Designing a minibinder against a predicted peroxiredoxin

The target was a predicted peroxiredoxin from Actinomycetes, with this sequence: MTTSETTTSETTTSRTTAGETPGKAVINLSTGLEDPERVTVAFLVAVGAAEQGRPTMMFLAKEATRVAVSGIAVGTACEGCPPLPELLDRYERAGGRYLVCPVCVQAKKLDTGNLIAGAEVGGTVPLWNWIGPGNATTFSY

The binder started from this sequence: QKELVVAGEPFIKDENGKYVLFFSARAYENGKWKELQYEEKAFDKDSERIDYFVKESEKYLKEYGFEKYLKFLKKIKERN

Computed backbone of the complex, before any changes:
């Protein structure tokens, strides 16, 4: 008989993956290297999530889509920040993923034949499918 | 320490089959970002485009004291 307390909100809400798997993270980035500090901060947050073992998705739109199609960003954007190539490398090694907005890719005529590791073209439908029925922690840049 | 952004974006081909590079370099100096170089160039071969990007980036990384990051340029060259 699994009749739990009707008033308690401490019922086991989810024991999927035994709660040992941190919840998902989504980082929305719509800024490109016209604001390199913002891009750097977005990647710091994304790397932080992925290195903690969170399933992590970066949703790239507008000028940020350019980062995924060529994958070349070199240099630093602020004192004390790791350079973007280091952050990209760390994100890849931590299993980080990207969805690159197809509308933006089409509008910018970007060649998606050579995406960076972990990236694929996909809009909001695959994003919501990836998030699934549960919650995800989200940040927008 | 100085701040520097060097980017070769995007590595796309134009409609004539040329390999295009949008190269930019900017440095933070005296409280402002200063544009050092910005150009669009087209190359007959992808290898020429990649070599140009690596050489120009190396120049700025060395000039601005970012030599420890030259390894990422090597990775870009090996990827292509």
């Amino acid at each position: 008989m699994t009749t739990s307390e009707t008033t308690t909100s401490e019922t086991t809400t989810s024991r999927t993956t035994a709660g040992e798997t941190p919840g998902k993270a989504v980082i929305n980035l719509s800024t490109g290297l016209e604001d390199p500090e913002r891009v750097t901060v977005a990647f710091l947050v994304a790397v932080g999530a992925a290195e903690q073992g969170r399933p992590t998705m970066m949703f790239l739109a507008k000028e940020a889509t350019r980062v995924a199609v060529s994958g070349i960003a070199v240099g630093t954007a602020c004192e004390g920040c790791p350079p973007l190539p280091e952050l990209l490398d760390r994100y890849e090694r931590a299993g980080g993923r990207y969805l690159v907005c197809p509308v933006c890719v089409q509008a910018k005529k970007l060649d998606t034949g050579n995406l960076i590791a972990g990236a694929e073209v996909g809009g909001t439908v695959p994003l919501w499918n990836w998030i699934g029925p549960g919650n995800a922690t989200t940040f927008s840049y | 320490q100085k701040e520097l952004v060097v980017a070769g974006e995007p590595f796309i081909k134009d409609e004539n089959g040329k390999y295009v590079l949008f190269f930019s370099a900017r440095a933070y100096e005296n409280g402002k970002w200063k544009e050092l170089q910005y150009e669009e160039k087209a190359f007959d071969k992808d290898s020429e485009r990649i070599d140009y990007f690596v050489k120009e980036s190396e120049k700025y990384l060395k000039e601005y004291g970012f030599e420890k990051y030259l390894k990422f340029l090597k990775k870009i060259k090996e990827r292509n």

Every structure, and every verdict on whether a change helped or hurt binding, was computed rather than measured.

The first design carried F72T and R79Q, and was predicted to bind more loosely than the start. On the binder's second helix, Phe72 had rested against target Pro85 and Glu86, while Arg79 only grazed target Gly71. The variant could not be placed reliably, so blaming the lost ring remained a guess.

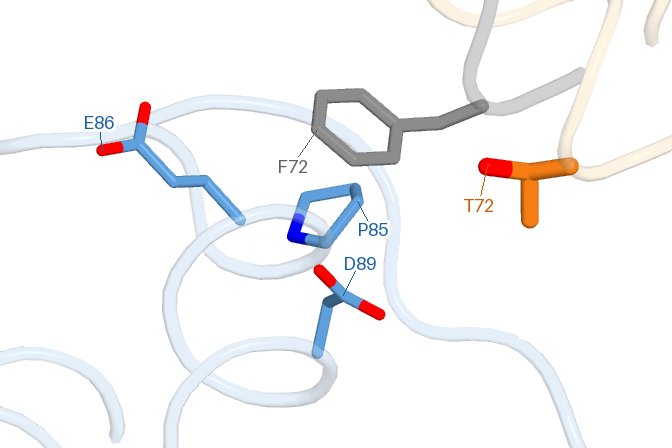
F72T near target Pro85, Glu86 and Asp89, with the old side chain gray, the new one orange and target residues blue. Dashes in these pictures mark polar contacts in a single prediction; some don't hold up in repeat predictions, and the text doesn't count them.

Put simply, L4Q and W33I made the modelled binder stick far less tightly than the start. Leu4, on its first strand, had shared a backbone hydrogen bond with target Thr76, while Trp33, on its third, had no lasting partner. No trustworthy complex emerged to explain the drop.

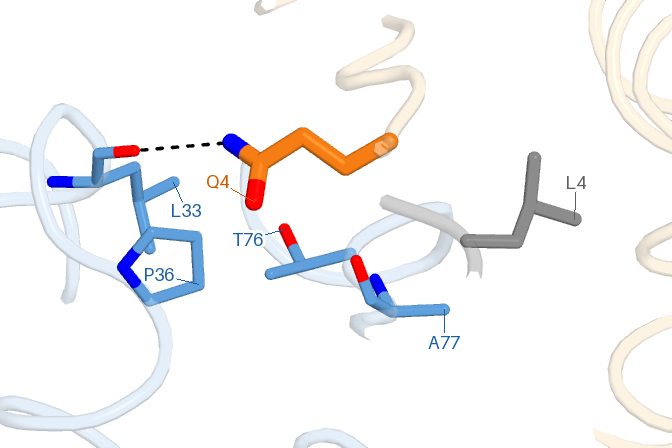
L4Q beside target Leu33, Pro36, Thr76 and Ala77.

Carrying L4S and Y69V, the binder was expected to attach far less firmly than the start. Besides replacing the residue bonded to target Thr76, this removed a second-helix ring from target Pro83. Lost hydrophobic surface may have mattered, but the variant's position was uncertain.

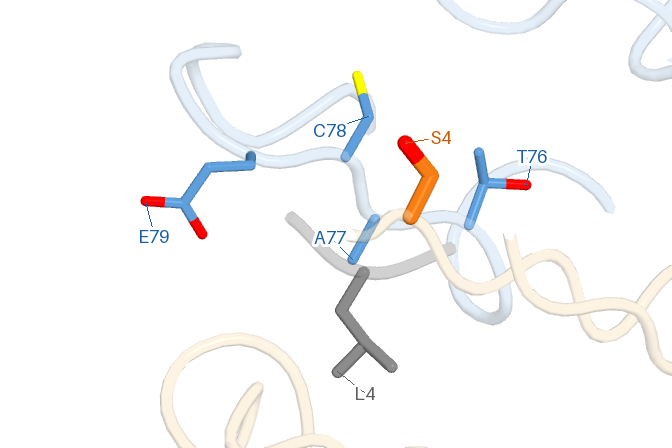
L4S beside target Thr76 through Glu79.

For E9Y with R79T, the prediction was much better binding. On the binder's first strand, Glu9 had only brushed target Arg66, Ser70 and Ile72, whereas Tyr9 lay against Arg66, as aromatic rings often do with arginine. Thr79 had no steady partner. Elsewhere, binder Pro10 gained contact with target Asp111, binder Phe11 with target Leu110, and binder Lys75 formed a salt bridge to target Glu92. Neither change was tested alone, and both went forward in the best design so far.

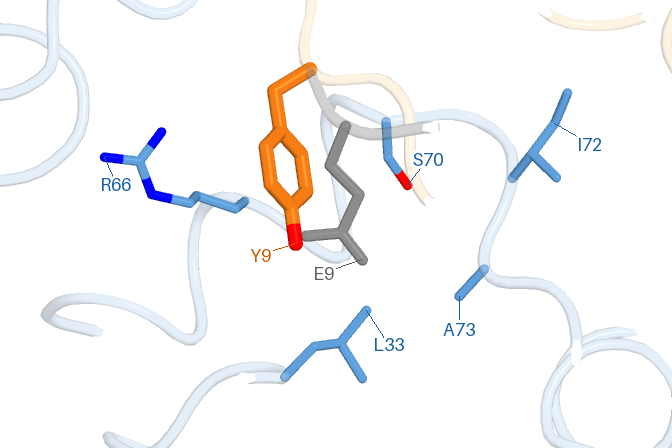
E9Y among target Arg66, Ser70 and Ile72.

W33M and F72W, made on that new background, were predicted to weaken binding greatly. Binder Trp33 had by now been touching target Pro36, and binder Phe72 covered target Pro85 and Glu86. One ring was lost and the other enlarged, but without a dependable complex the cause stayed open.

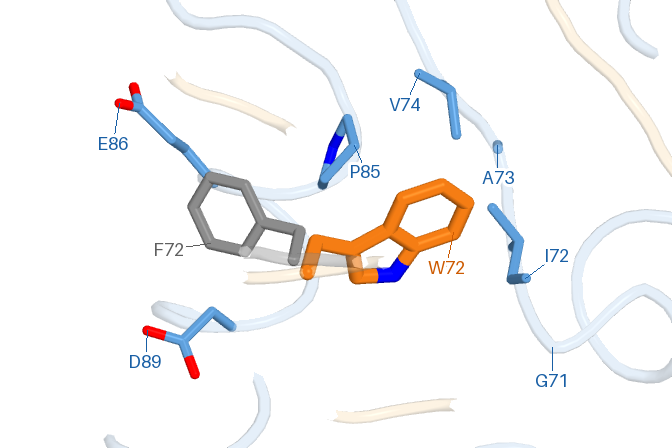
F72W near target Pro85, Glu86 and Asp89, with the variant laid onto the earlier design's pose.

L4F with F72S was flagged as probably far looser than the best design so far. Binder Phe4 lost the backbone bond to target Thr76, and the small Ser72 no longer reached target Pro85 and Glu86. Distant binder Pro10 also let go of target Asp111, suggesting a disturbance across the interface.

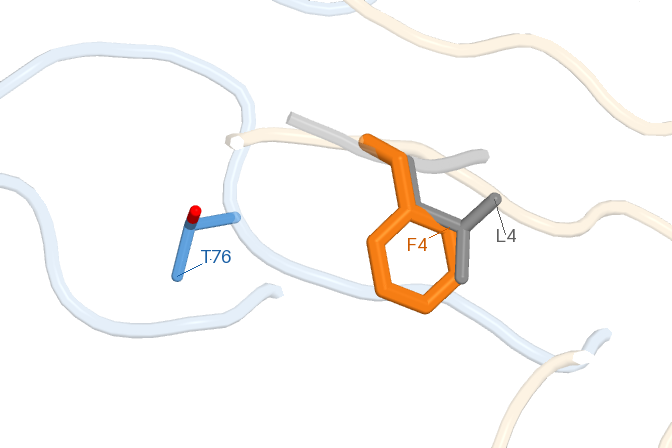
L4F beside target Thr76.

P10N and I12K made the binder stick much less tightly in the prediction. At the end of its first strand, Pro10 had nestled against target Val69 and Asp111, bonding to the latter's backbone; Asn10 merely skimmed the surface. In the following loop, Lys12 still touched target Lys109 but lost the backbone bond Ile12 had made there. Proline's rigidity may have shaped this turn, and two neighbouring lysines may have repelled each other.

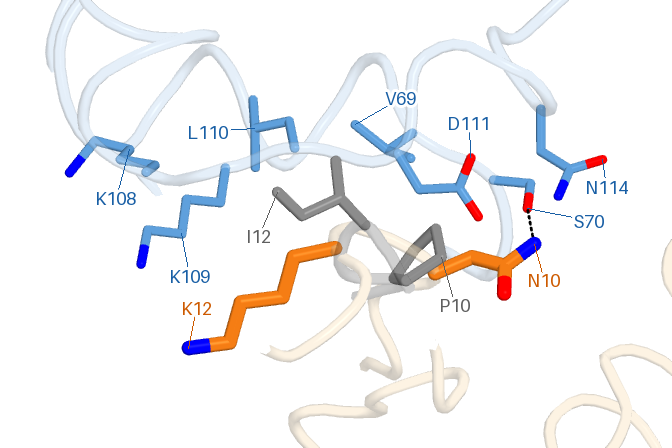
P10N and I12K near target Val69, Lys109 and Asp111.

With F53E and F72L, the binder was expected to hold far less firmly. Phe53, on its first helix, had covered target Ile72, and binder Phe72 had covered target Pro85 and Glu86. A charge facing isoleucine could be costly, though no reliable arrangement was found to confirm it.

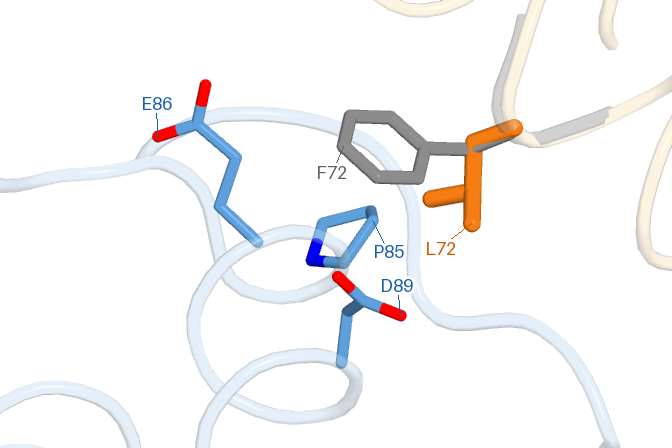
F72L near target Pro85, Glu86 and Asp89, with the variant superimposed on the earlier design's pose.

The short version for R26I and K75N was much worse predicted binding. Arg26, on the binder's second strand, had donated a hydrogen bond to the backbone of target Leu33, and binder Lys75 had paired with target Asp89 and Glu92. The new complex was uncertain, but isoleucine's side chain cannot donate that bond, and asparagine cannot form salt bridges.

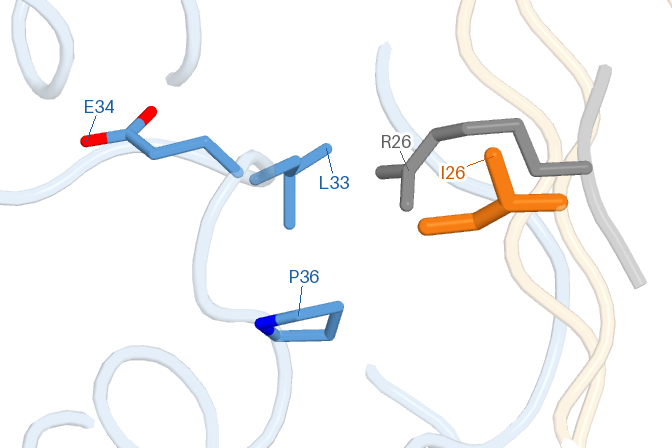
R26I near target Leu33, Glu34 and Pro36.

L4E and N80V, by the computation, made binding far weaker. Binder Leu4 had bonded to target Thr76, and the terminal Asn80 to target Asn114. Valine lacks asparagine's polar amide, but with no credible placement of the variant, neither change could be singled out.

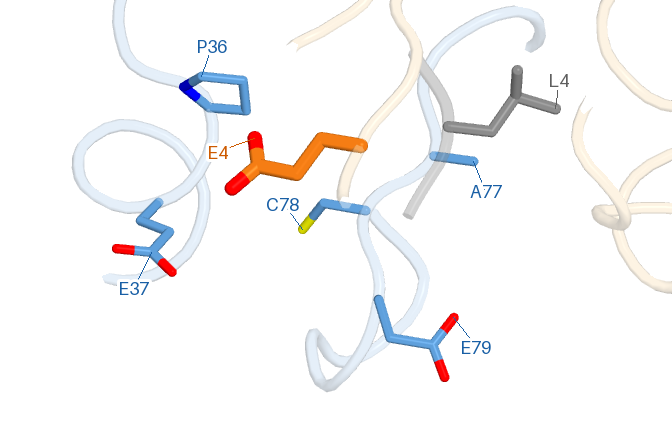
L4E near target Pro36, Glu37 and Glu79.

Q1G with Y9D came out as probably indistinguishable from the best design so far, and was not kept. The binder's first residue lost its hydrogen bond to target Glu79, and binder Leu4 its bond to target Thr76. Asp9, however, stayed against target Arg66 and added a salt bridge, which perhaps compensated. Position 9 apparently did not require a ring.

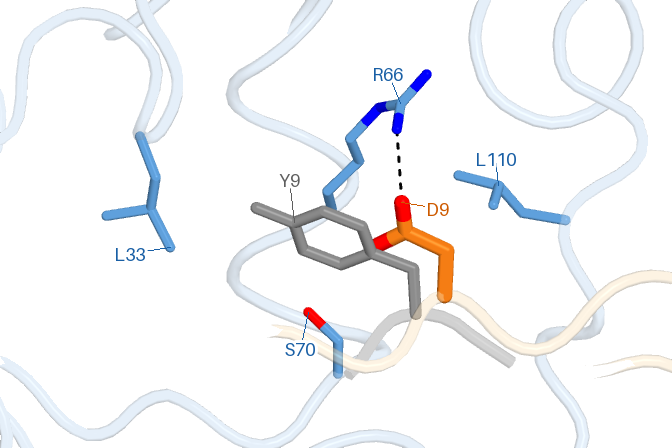
Y9D near target Arg66 and Ser70.

V6F and A7R left the modelled binder sticking far less tightly. On its first strand, Arg7 gained a salt bridge to target Glu34, but the backbone bond at position 6 moved from target Val74 to Gly75. The binder shifted, picking up target Glu79 through Lys2 while losing backbone bonds to target Thr76 and Asp111. The added bulk may have pushed the strand out of register.

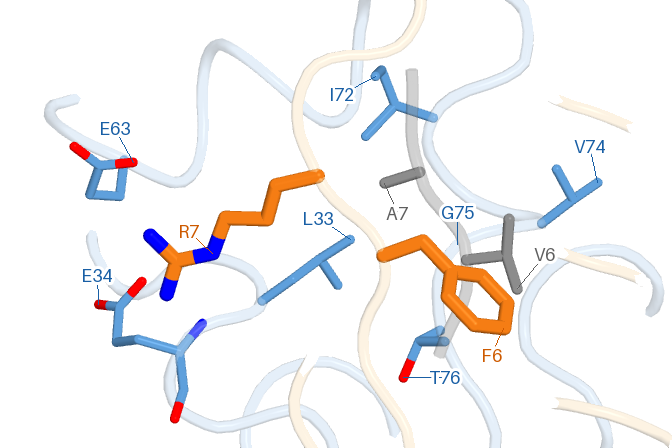
V6F and A7R near target Glu34, Val74 and Gly75.

Carrying V5M and A7I, the binder was predicted to attach much less firmly. Its Val5 had touched target Leu33 and Pro36; Met5 kept Pro36 and spread over Gly75 to Ala77, while binder Ile7 took over Leu33. Yet binder residues 10 to 12 lost packing against target Lys109 to Asp111, so the local gains seemed to come at that turn's expense.

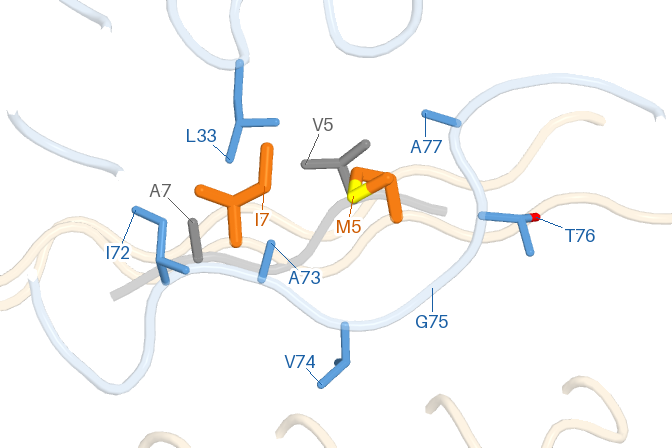
V5M and A7I near target Leu33, Gly75, Thr76 and Ala77.

For V6M with I76F, the forecast was worse binding. Phe76, on the binder's second helix, met target Gly71 and Val74, where isoleucine had made little contact. But Met6, like Phe6 earlier, bonded to target Gly75, and the binder again slid away from its bonds to target Thr76 and Asp111. The repetition pointed toward a size limit at position 6.

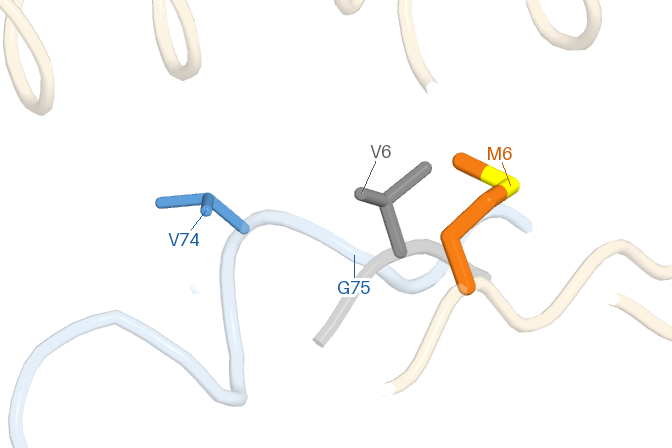
V6M beside target Val74 and Gly75.

E3G and F22E were predicted to make binding stronger. Glycine removed a first-strand negative charge that had sat near target Glu37. On the binder's second strand, Phe22 had lacked a steady partner, whereas Glu22 formed a salt bridge with target Arg66. Binder Leu4 and Val6 now made backbone bonds to target Gly75 and Ala73. Better charge matching at either site could have explained the gain, and both changes joined the best design so far.

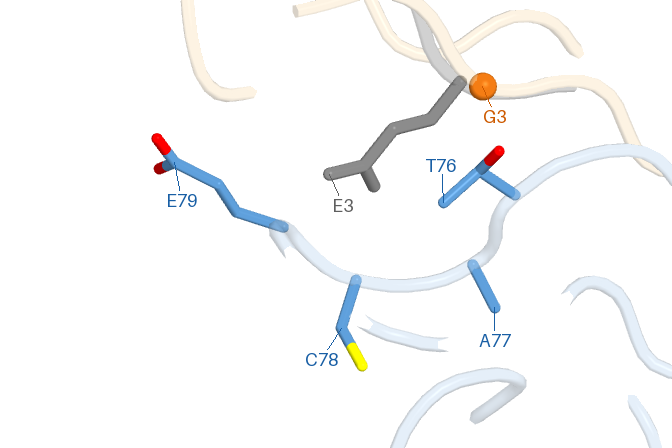
E3G beside target Thr76 through Glu79.

F11P with F72Q was flagged as probably far looser than that design. The binder's loop residue Phe11 had leaned on target Leu110, a contact proline lost, and binder Gln72 hardly reached target Pro85 and Glu86. Backbone bonds to target Gly75 and Asp111 also disappeared, perhaps because a second consecutive proline distorted the loop.

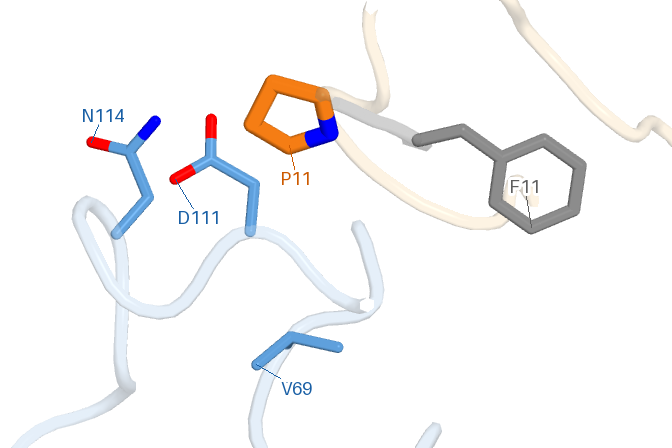
F11P near target Val69, Asp111 and Asn114, with the old binder laid onto the new pose.

Put simply, P10S and F11P made the binder stick far less tightly in the model. Both new residues only grazed the target, where their predecessors had engaged its Val69, Leu110 and Asp111. The first strand gained a backbone bond to target Ile72 but lost those to Ala73 and Gly75, suggesting that this turn helped align it.

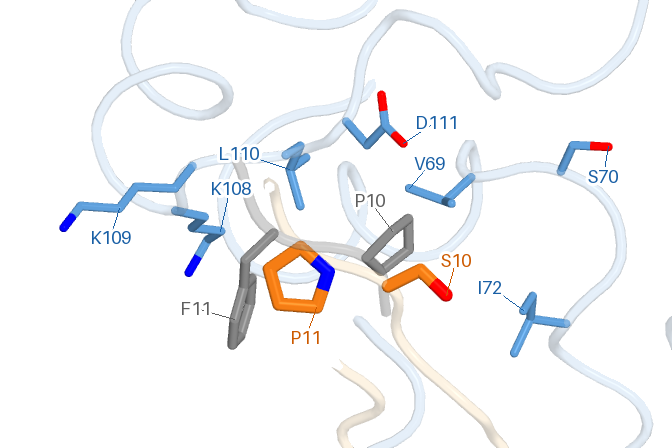
P10S and F11P near target Val69, Leu110 and Asp111.

With Y69L and F72Q, the binder was expected to attach about as firmly as the best design so far, which stayed unchanged. Binder Leu69 kept target Pro83 and added Pro85, while binder Gln72 kept Pro85 but gave up Glu86 and Asp89. Phe72 thus seemed replaceable, at least alongside Leu69, so the earlier losses could not simply be charged to position 72.

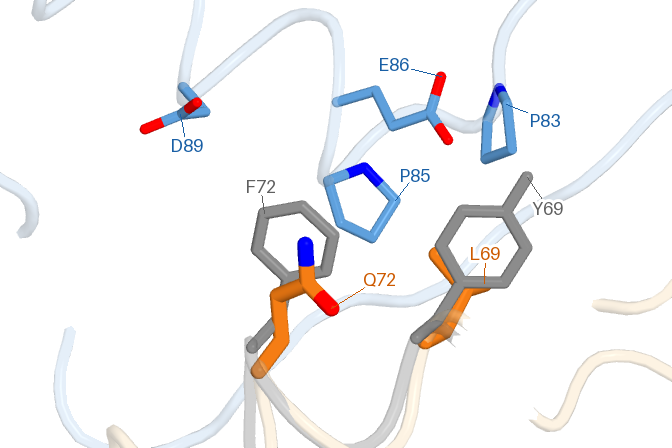
Y69L and F72Q near target Pro83, Pro85, Glu86 and Asp89.

The short version for V6W and Y9Q was much worse computed binding. Binder Trp6 reached target Pro85 and abandoned valine's backbone bond to target Ala73. Binder Gln9 hydrogen-bonded to target Arg66, but that arginine's salt bridge to binder Glu22 vanished. Once more, bulk at position 6 appeared to disrupt strand pairing.

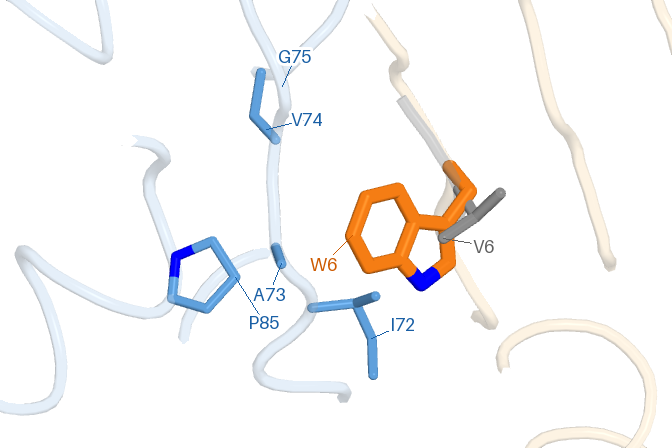
V6W near target Ala73, Val74 and Pro85.

The best design overall carried E3G, E9Y, F22E and R79T. It had a confidently modelled interface and was predicted to bind far better than the start. Its sequence was: QKGLVVAGYPFIKDENGKYVLEFSARAYENGKWKELQYEEKAFDKDSERIDYFVKESEKYLKEYGFEKYLKFLKKIKETN

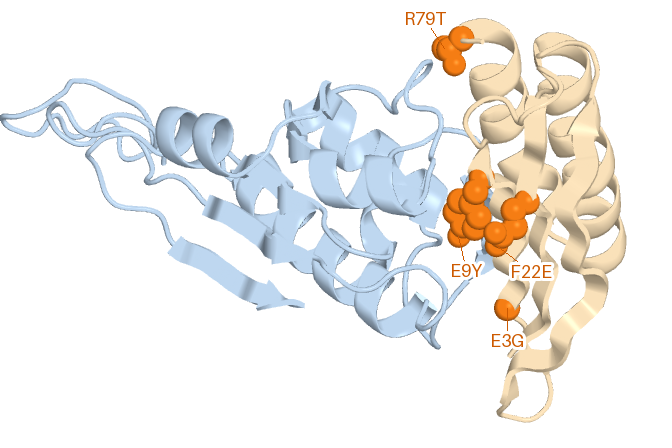
The final complex, with the target pale blue, the binder pale orange and side chains that differ from the start as orange spheres.

So what did this target want? The predictions favored a binder strand pairing through Leu4, Val6 and Gly8 with the backbone of target Gly75, Ala73 and Gly71, with compact side chains at positions 5 to 7. They then favored a rigid, hydrophobic turn of Pro10, Phe11 and Ile12 against target Lys109 to Asp111. Target Arg66 suited tyrosine or aspartate at binder position 9, and glutamate at 22 accompanied by glycine at 3.

The favored design also kept binder Arg26 bonded to target Leu33, binder Phe53 over target Ile72, and binder Lys75 between target Asp89 and Glu92, while binder positions 69 and 72 could cover target Pro83 and Pro85 in more than one way. Because changes always came in pairs, these preferences remained inferences. The predictions argued against replacing Leu4, enlarging positions 5 to 7, or disturbing Pro10 and Phe11, even when doing so bought new contacts.